Fitting a two-helix minibinder to a CZB domain

The helical face of the CZB domain-containing protein from Campylobacter sputorum posed a mixed chemical problem. Greasy and aromatic side chains lay among lysines and acids, so a binder had to cover hydrophobic surface without stranding charges away from water or a partner.

The target sequence was: MEIMYKIFITLVKLDHVLFKVGGYGEILSENLNQLSDHLHCRLGKWACTNGKENFGDTKAFRKIETPHKMVHELINKSIKDFSNSENKSQIINNFKEAEKHTIELFNIFDEMLEEKNSKK

The starting binder, 68 residues long, was: SSSSSSSSSSFEELLREAEEAYDRLQEEDNRLIEAYMNGDYSDEALIRYWDRIERDAQRLKRRLYRRL

Predicted structure:
């Protein structure tokens, strides 16, 4: 049973909510600081260490990098774009695109556990 | 997303509660963004709601982290 995995993934999901809220907060408060890249968050550190060791043999694990990176890059890009042009429409579209990648990423977490738990 | 109750250990109950809490926080955030996109909220109102989401998420993270 991968109860510890499910707890970890729930922490990662909560980290994602906080990352998004942090991005909105930087823009609306006009602090405009860049947030972390995807390699320095909890999921990124895990993917290079225990995640790779325990799940690196799954097809789903290879699919984590791209949507994970896109979430971080789109939110940080939105902060930078606001400081340069204050184009709210483009910024909001970037956050919506980041959410599409977030949904994809969380579906991959389900696929990865299912693949690991399969009879294969 | 199921409301059915089950007889389970406190560990399984904590995990279920955490997953349900995450789903609620994510759904609320998504709804607030869509409402903001439609012009239904001011920037100040959104900041207030997001401050609450942040506090709730941080509290839940502390509970979960202690189990790791």
């Amino acid at each position: 049973m991968e109860i510890m995995y499910k707890i970890f993934i729930t922490l990662v999901k909560l980290d994602h909510v906080l990352f998004k809220v942090g991005g909105y907060g930087e823009i609306l408060s006009e602090n405009l600081n860049q947030l972390s890249d995807h390699l320095h968050c909890r999921l990124g550190k895990w993917a290079c260490t225990n995640g790779k060791e325990n799940f690196g043999d799954t097809k789903a694990f290879r699919k984590i990098e791209t949507p994970h990176k896109m979430v971080h890059e789109l939110i940080n890009k939105s902060i930078k774009d606001f400081s340069n042009s204050e184009n709210k429409s483009q910024i909001i579209n970037n956050f919506k695109e980041a959410e599409k990648h977030t949904i994809e990423l969380f579906n991959i977490f389900d696929e990865m556990l299912e693949e690991k738990n399969s009879k294969k | 997303s199921s409301s059915s109750s089950s007889s389970s250990s406190s560990f399984e109950e904590l995990l279920r509660e955490a997953e349900e809490a995450y789903d609620r926080l994510q759904e609320e955030d998504n709804r607030l963004i869509e409402a903001y996109m439609n012009g239904d909220y001011s920037d100040e109102a959104l900041i207030r709601y997001w401050d609450r989401i942040e506090r709730d998420a941080q509290r839940l993270k502390r509970r979960l982290y202690r189990r790791l």

Every structure and binding verdict here came from prediction, and none from measurement. Each candidate was made from the running best and compared with it.

Y22H was flagged as probably looser than the starting design. Binder Tyr22 had rested against target Lys13, Val17 and Phe106, whereas the histidine variant could not be placed reliably. A polar ring may have suited that largely greasy patch poorly.

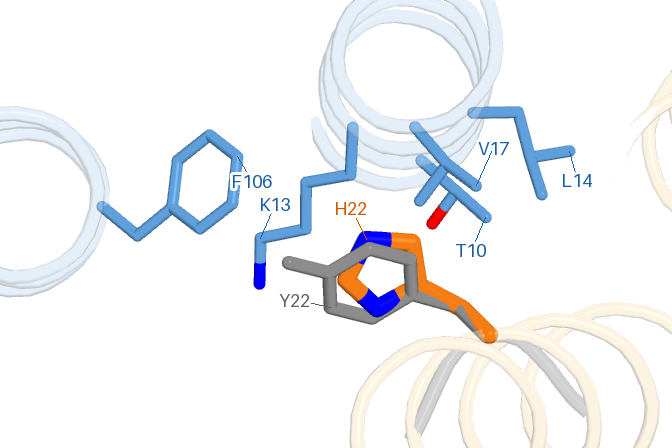
Y22H laid onto the earlier pose, with the old side chain gray, the new one orange, and target residues, including Lys13, Val17 and Phe106, blue. In every panel, a dashed line is a polar contact in that particular model; the text counts only contacts that most of the models share.

The E19W variant, modelled with the target, was seemingly a weaker binder. Binder Glu19 had only grazed target Thr10, and tryptophan left the binding arrangement uncertain, so the contacts offered no explanation.

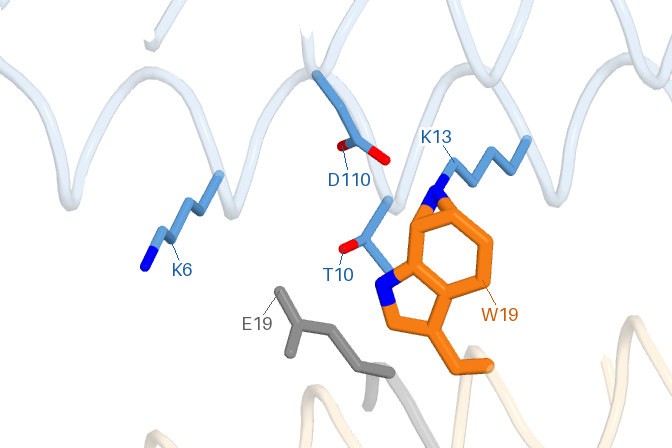
E19W near target Lys6, Thr10, Lys13 and Asp110.

The M37A form was predicted to grip far more tightly, and it became the running best. Both side chains touched target Ile92, but with alanine, binder Glu34 gained a salt bridge to target Lys96, and binder Tyr36 a backbone hydrogen bond with target Lys88. Trimming methionine perhaps let this end of the first helix settle, even though binder Asp29 came near the like charge of target Glu99.

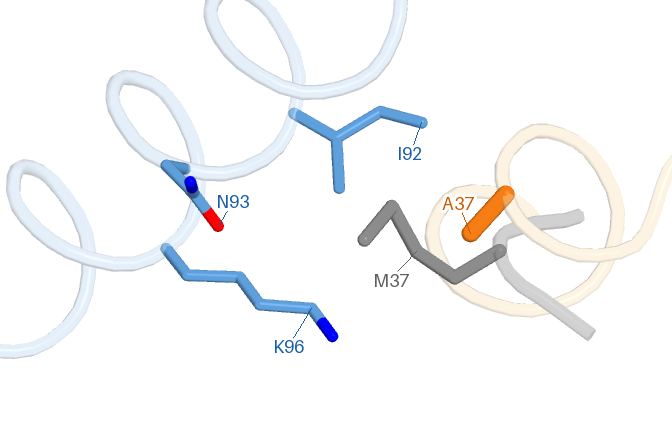
M37A beside target Ile92, Asn93 and Lys96.

From what the model said, Y36W likely enhanced binding, and it was carried forward. Binder Tyr36 had lain against target Leu28, Lys88, Ile92 and Phe95. Tryptophan gave up Phe95, kept the rest and reached target Tyr24 and Ile27, suggesting that its broader ring spanned this hydrophobic patch better. Binder Asp29 also gained a hydrogen bond to target Tyr24.

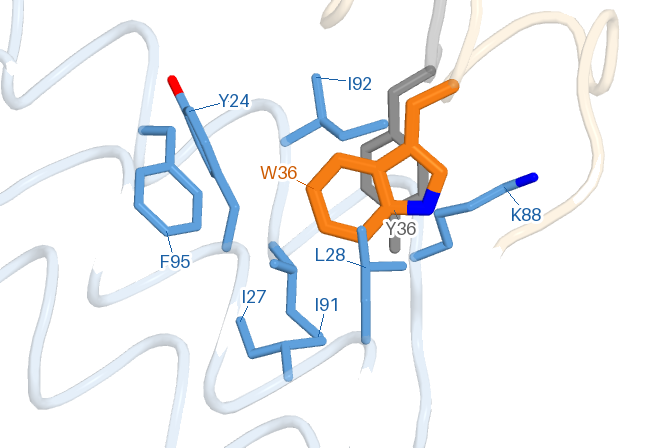
Y36W among target Tyr24, Ile27, Leu28, Lys88, Ile92 and Phe95.

Introducing D29A gave far looser predicted binding. Binder Asp29 had made a salt bridge with target Lys20 as well as its bond to Tyr24, while alanine held no lasting contact. A new hydrogen bond from binder Asn30 to that lysine apparently could not stand in for the carboxylate.

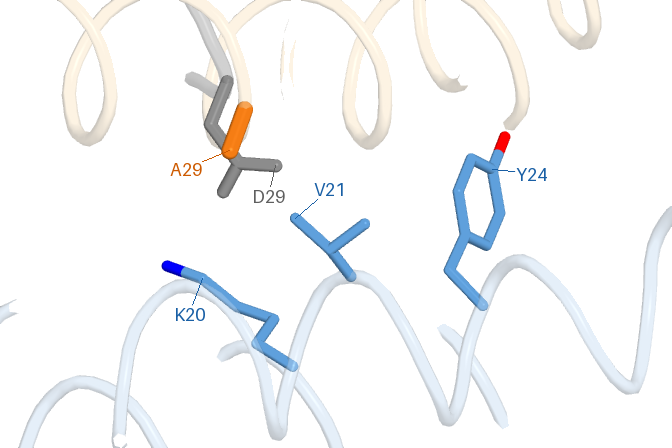
D29A facing target Lys20, Val21 and Tyr24.

W50R registered as probably looser than the running best. Binder Trp50, on the second helix, had covered target Val21, Tyr24 and Leu28. Arginine lost Leu28, although it touched target Gly25 and hydrogen-bonded to the Val21 backbone. A flexible, charged chain was presumably a poorer cover for this nonpolar surface.

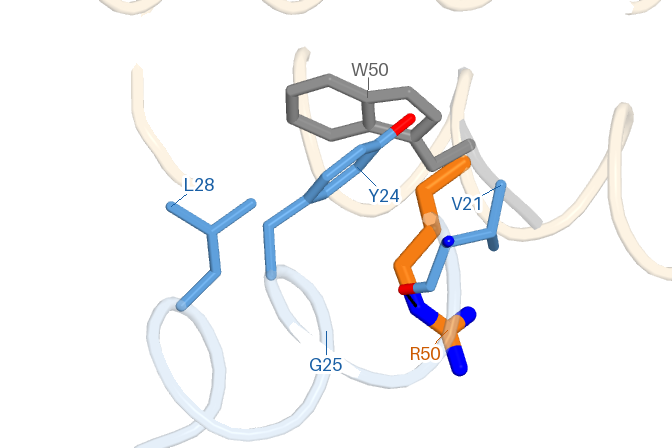
W50R against target Val21, Tyr24, Gly25 and Leu28.

In the modelled complex, W50H appeared to be a weaker binder. Histidine kept target Val21 and Tyr24 but also missed Leu28, and binder Asp29 lost its hold on Tyr24. Both replacements at position 50 thus pointed to a preference for a large hydrophobic ring.

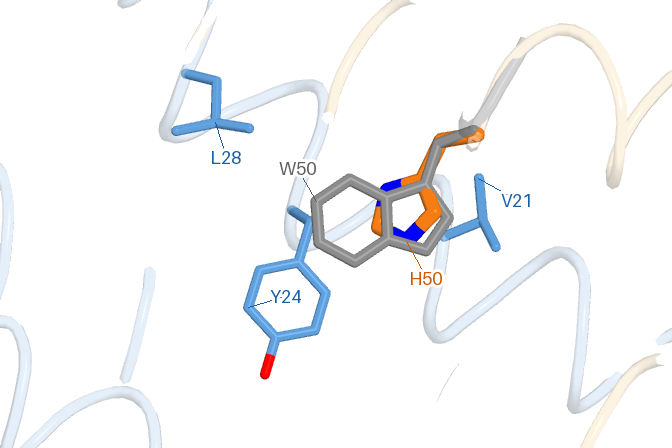
W50H against target Val21, Tyr24 and Leu28.

The I53V form was computed to hold the target far less tightly. Isoleucine and valine alike only brushed target Val17 and Val21, so the contacts did not explain the large cost of removing one carbon.

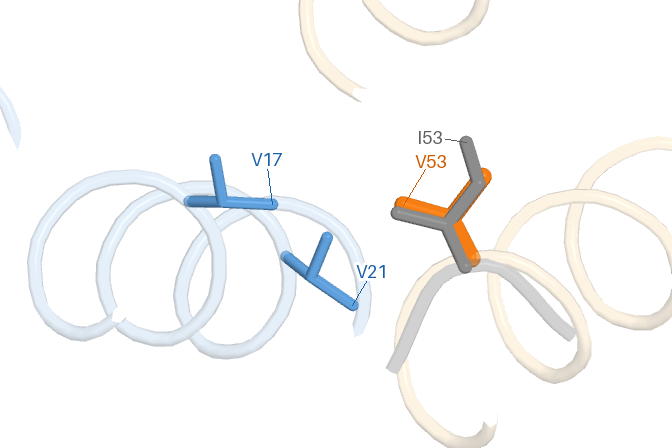
I53V near target Val17 and Val21.

According to the model, L15F+A18Q+E34Y+W36F likely diminished binding greatly. No trustworthy placement emerged. The replacements altered binder Leu15, which had lain on target Lys6 and Ile7, enlarged Ala18 near target Thr10, removed the acid paired with target Lys96 and shrank the ring at position 36. None could be blamed alone.

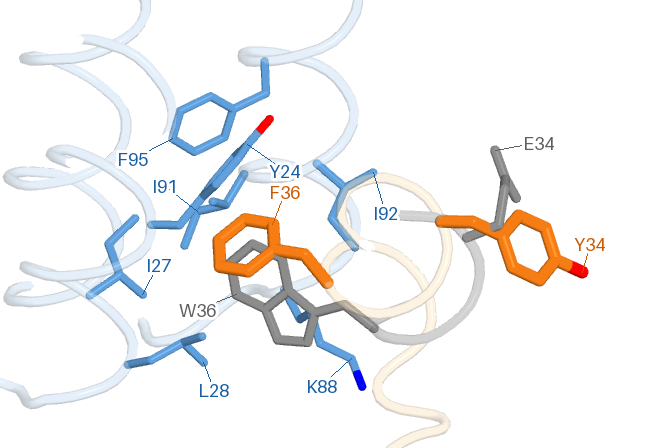
W36F+E34Y laid onto the earlier pose, near target Tyr24, Leu28, Lys88 and Ile92.

With Y22A+I33V+D43N+I47M introduced, the prediction was tighter binding, and all four entered the running best. Binder Ile33 had touched target Tyr24, whereas Val33 also met Phe95, Lys96 and Glu99. Binder Ala22 kept only target Leu14, and Asn43 and Met47 stayed on target Leu28.

Nearby, binder Asp23 gained a salt bridge to target Lys13 and Gln26 reached target Thr102, while binder Glu34 lost its salt bridge and Asp29 its bond to target Tyr24. Smaller side chains may have let the first helix reseat, though no single replacement could be credited. Position 22 evidently did not need a ring in this setting.

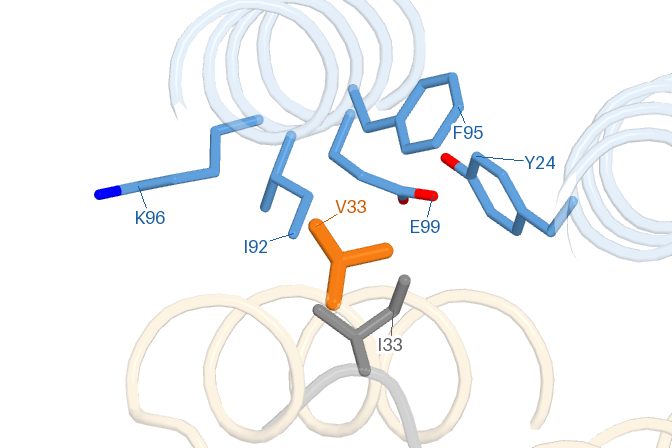
I33V among target Tyr24, Ile92, Phe95, Lys96 and Glu99.

D29E+V33W+W36I+A57Y was flagged as probably far looser than the running best. The model could not settle on a dependable complex. Added bulk at binder Val33, already surrounded by target side chains, or at Ala57, against target Leu18, might have crowded the interface, but the changes at positions 29 and 36 were suspects too.

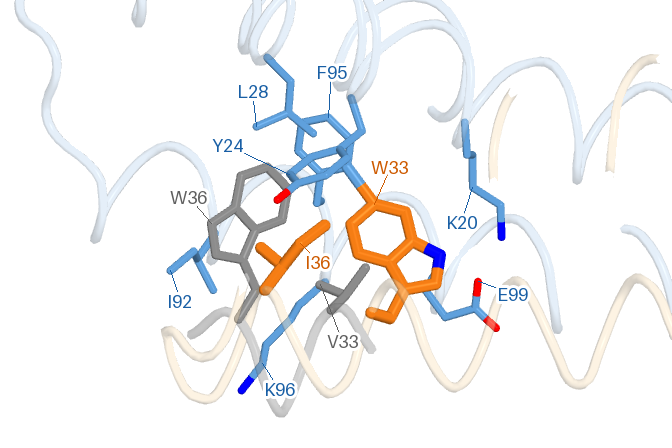
W36I+V33W near target Tyr24, Leu28, Ile92 and Phe95.

The Q58E variant, modelled with the target, seemed about the same as a binder and was not kept. Glutamine and glutamate both leaned on target Leu18, a contact that probably used the carbon stem they share.

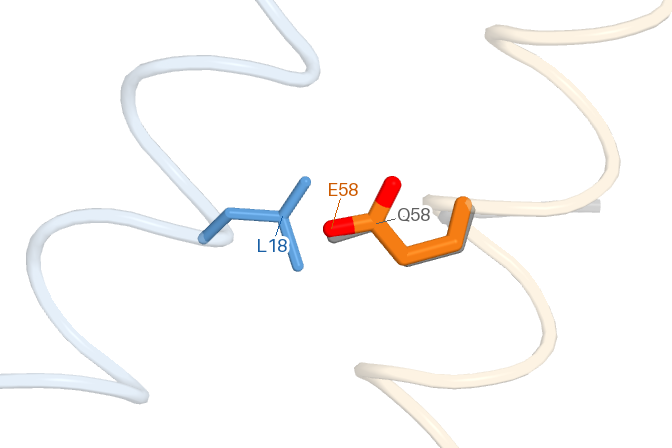
Q58E beside target Leu18.

The F11Y+L15V+Q26T+L64V form was predicted to grip much less tightly. Binder Gln26 had hydrogen-bonded to target Lys20 and Glu99 while lying against Thr102 and Phe106. Threonine, probably too short, kept neither bond. Binder Tyr11 also lost target Ile7, and Val64 lost target Thr10, so the damage may have been shared.

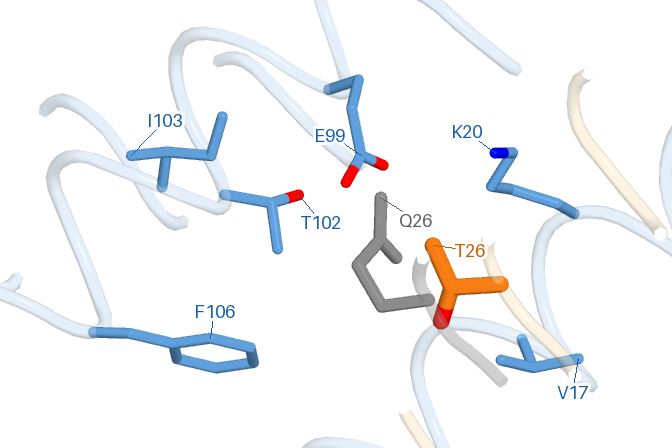
Q26T near target Lys20, Glu99, Thr102 and Phe106.

By the model's account, Q26F+W36V+A37F+M47K likely weakened binding sharply. Binder Phe26 met target Val17, Thr102, Ile103 and Phe106 but could not supply glutamine's hydrogen bonds. Binder Val36 and Lys47 made no stable contact, and Phe37 restored bulk against target Ile92, where trimming had helped. Any of these could have contributed.

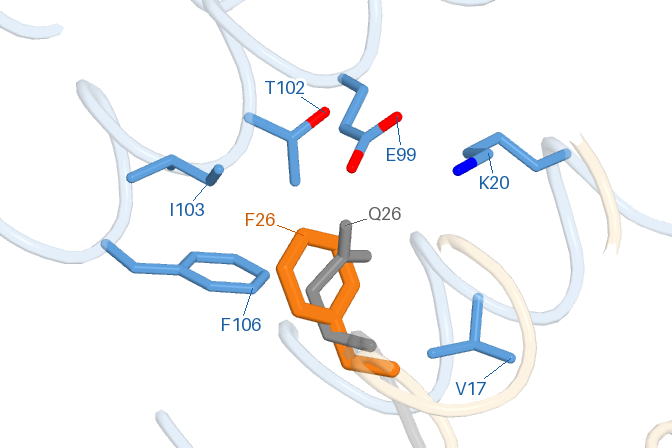
Q26F among target Val17, Lys20, Glu99, Thr102, Ile103 and Phe106.

Introducing F11W+A18Q+D29Y+M47E led to far looser computed binding. Binder Tyr29 lay against target Lys20, Val21, Phe95 and Glu99 but forfeited the salt bridge, echoing D29A. Binder Trp11 also lost target Ile3, and Glu47 set a charge against target Leu28, so the missing bridge was only one plausible cause.

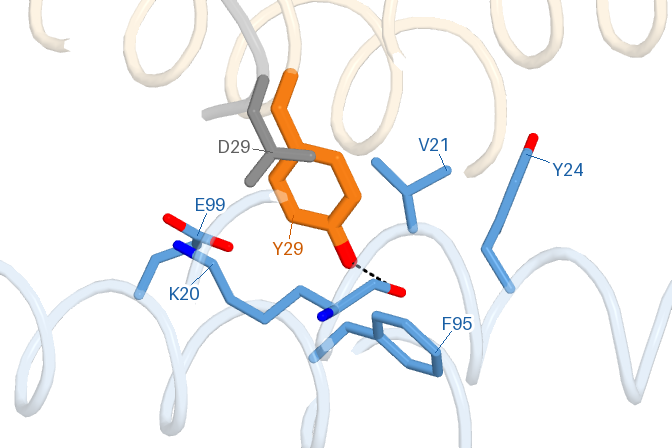
D29Y beside target Lys20, Val21, Tyr24, Phe95 and Glu99.

E19D+A22V+Q26G+L68Y came out as probably much looser than the running best. Glycine erased the contacts of binder Gln26 and, being flexible, may have destabilized the helix. Binder Val22 reached target Lys13 while binder Asp23 lost its bridge to that lysine, and Tyr68 kept leucine's target partners, Met4 and Ile7. The effects could not be separated.

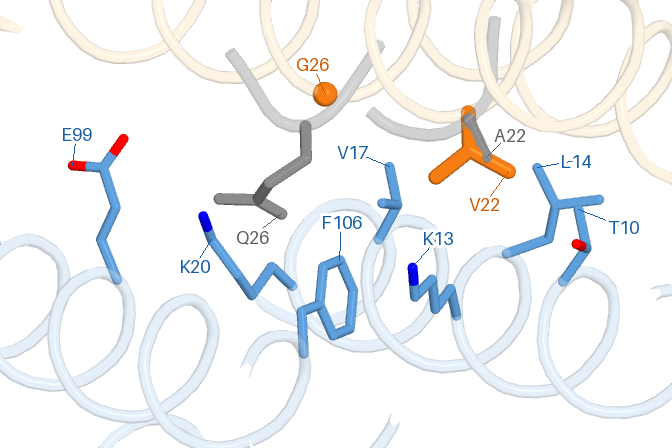
A22V+Q26G near target Lys13, Leu14, Lys20 and Glu99.

Modelled in complex, W36Y looked like a weaker binder. Tyrosine touched target Lys88 but let go of Tyr24 and Ile27, the same residues tryptophan had gained earlier. This reversal supported the idea that the larger ring's reach mattered.

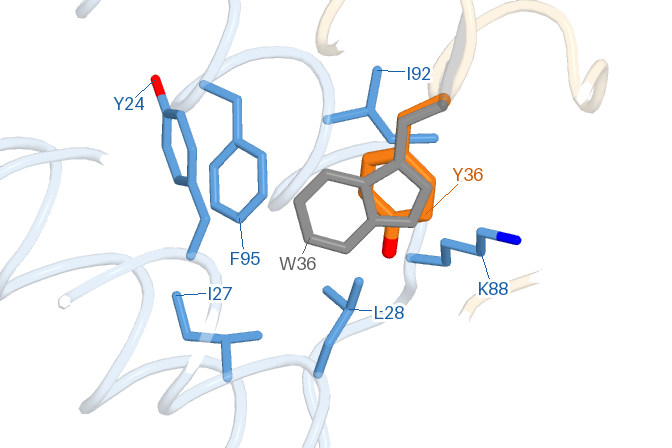
W36Y among target Tyr24, Ile27, Leu28, Lys88, Ile92 and Phe95.

The N30K+V33K+W50L+Q58L form was predicted to hold on far less tightly, and its position on the target was uncertain. The new lysines would have sat near target Glu99 but also near the positive Lys96, and leucine removed the broad ring of binder Trp50. Repulsion, buried charge and lost packing were all possible causes.

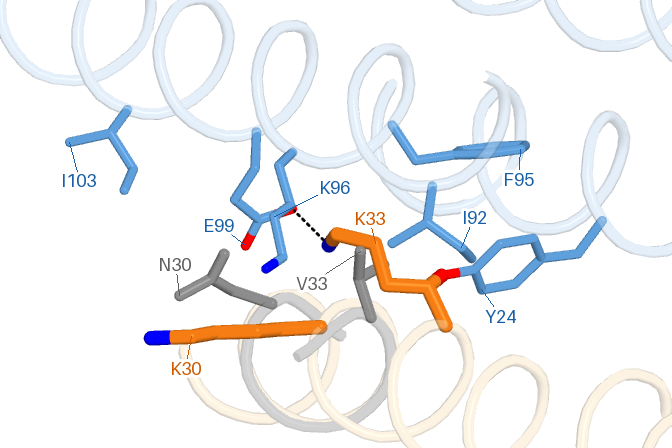
V33K+N30K near target Tyr24, Phe95, Lys96 and Glu99.

The best design overall carried M37A+Y36W+Y22A+I33V+D43N+I47M. It had a confidently modelled interface and was predicted to bind far better than the start.

Its sequence was: SSSSSSSSSSFEELLREAEEAADRLQEEDNRLVEAWANGDYSNEALMRYWDRIERDAQRLKRRLYRRL

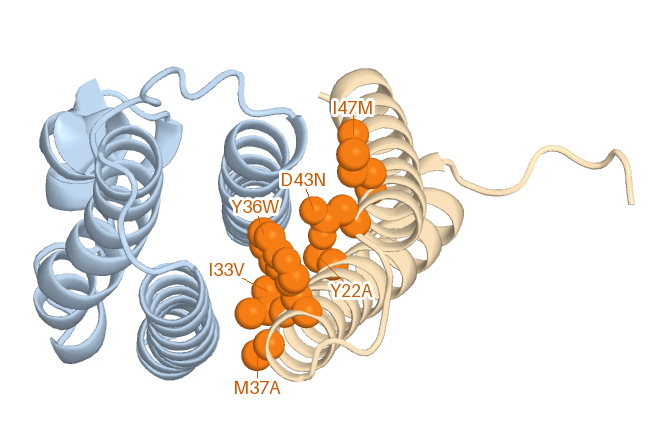
The whole final complex, with the target pale blue, the binder pale orange and side chains that differ from the start as orange spheres.

The predictions favored tryptophans at binder positions 36 and 50, covering the hydrophobic patch around target Tyr24 and Leu28, and aspartate at 29 to pair with target Lys20. They also favored a small residue at 37 and, for unclear reasons, isoleucine over valine at 53. Each of these preferences was isolated by a single replacement.

Less directly, grouped replacements supported glutamine at binder position 26, linking target Lys20 and Glu99, and compact residues at 22 and 33. Binder Phe11, Leu15, Leu60, Leu64 and Leu68 covered the greasy stretch from target Ile3 to Leu14, while binder Asp23 and Lys61 paired with target Lys13 and Asp15, respectively. Position 58 accepted either an amide or an acid.

The predictions argued against smaller or charged substitutes for the tryptophans, loss of the polar partners of target Lys20, histidine at 22 and tryptophan at 19. They favored broad rings on the hydrophobic patch, matched polar groups at the charges, and small side chains where the helices appeared to draw close.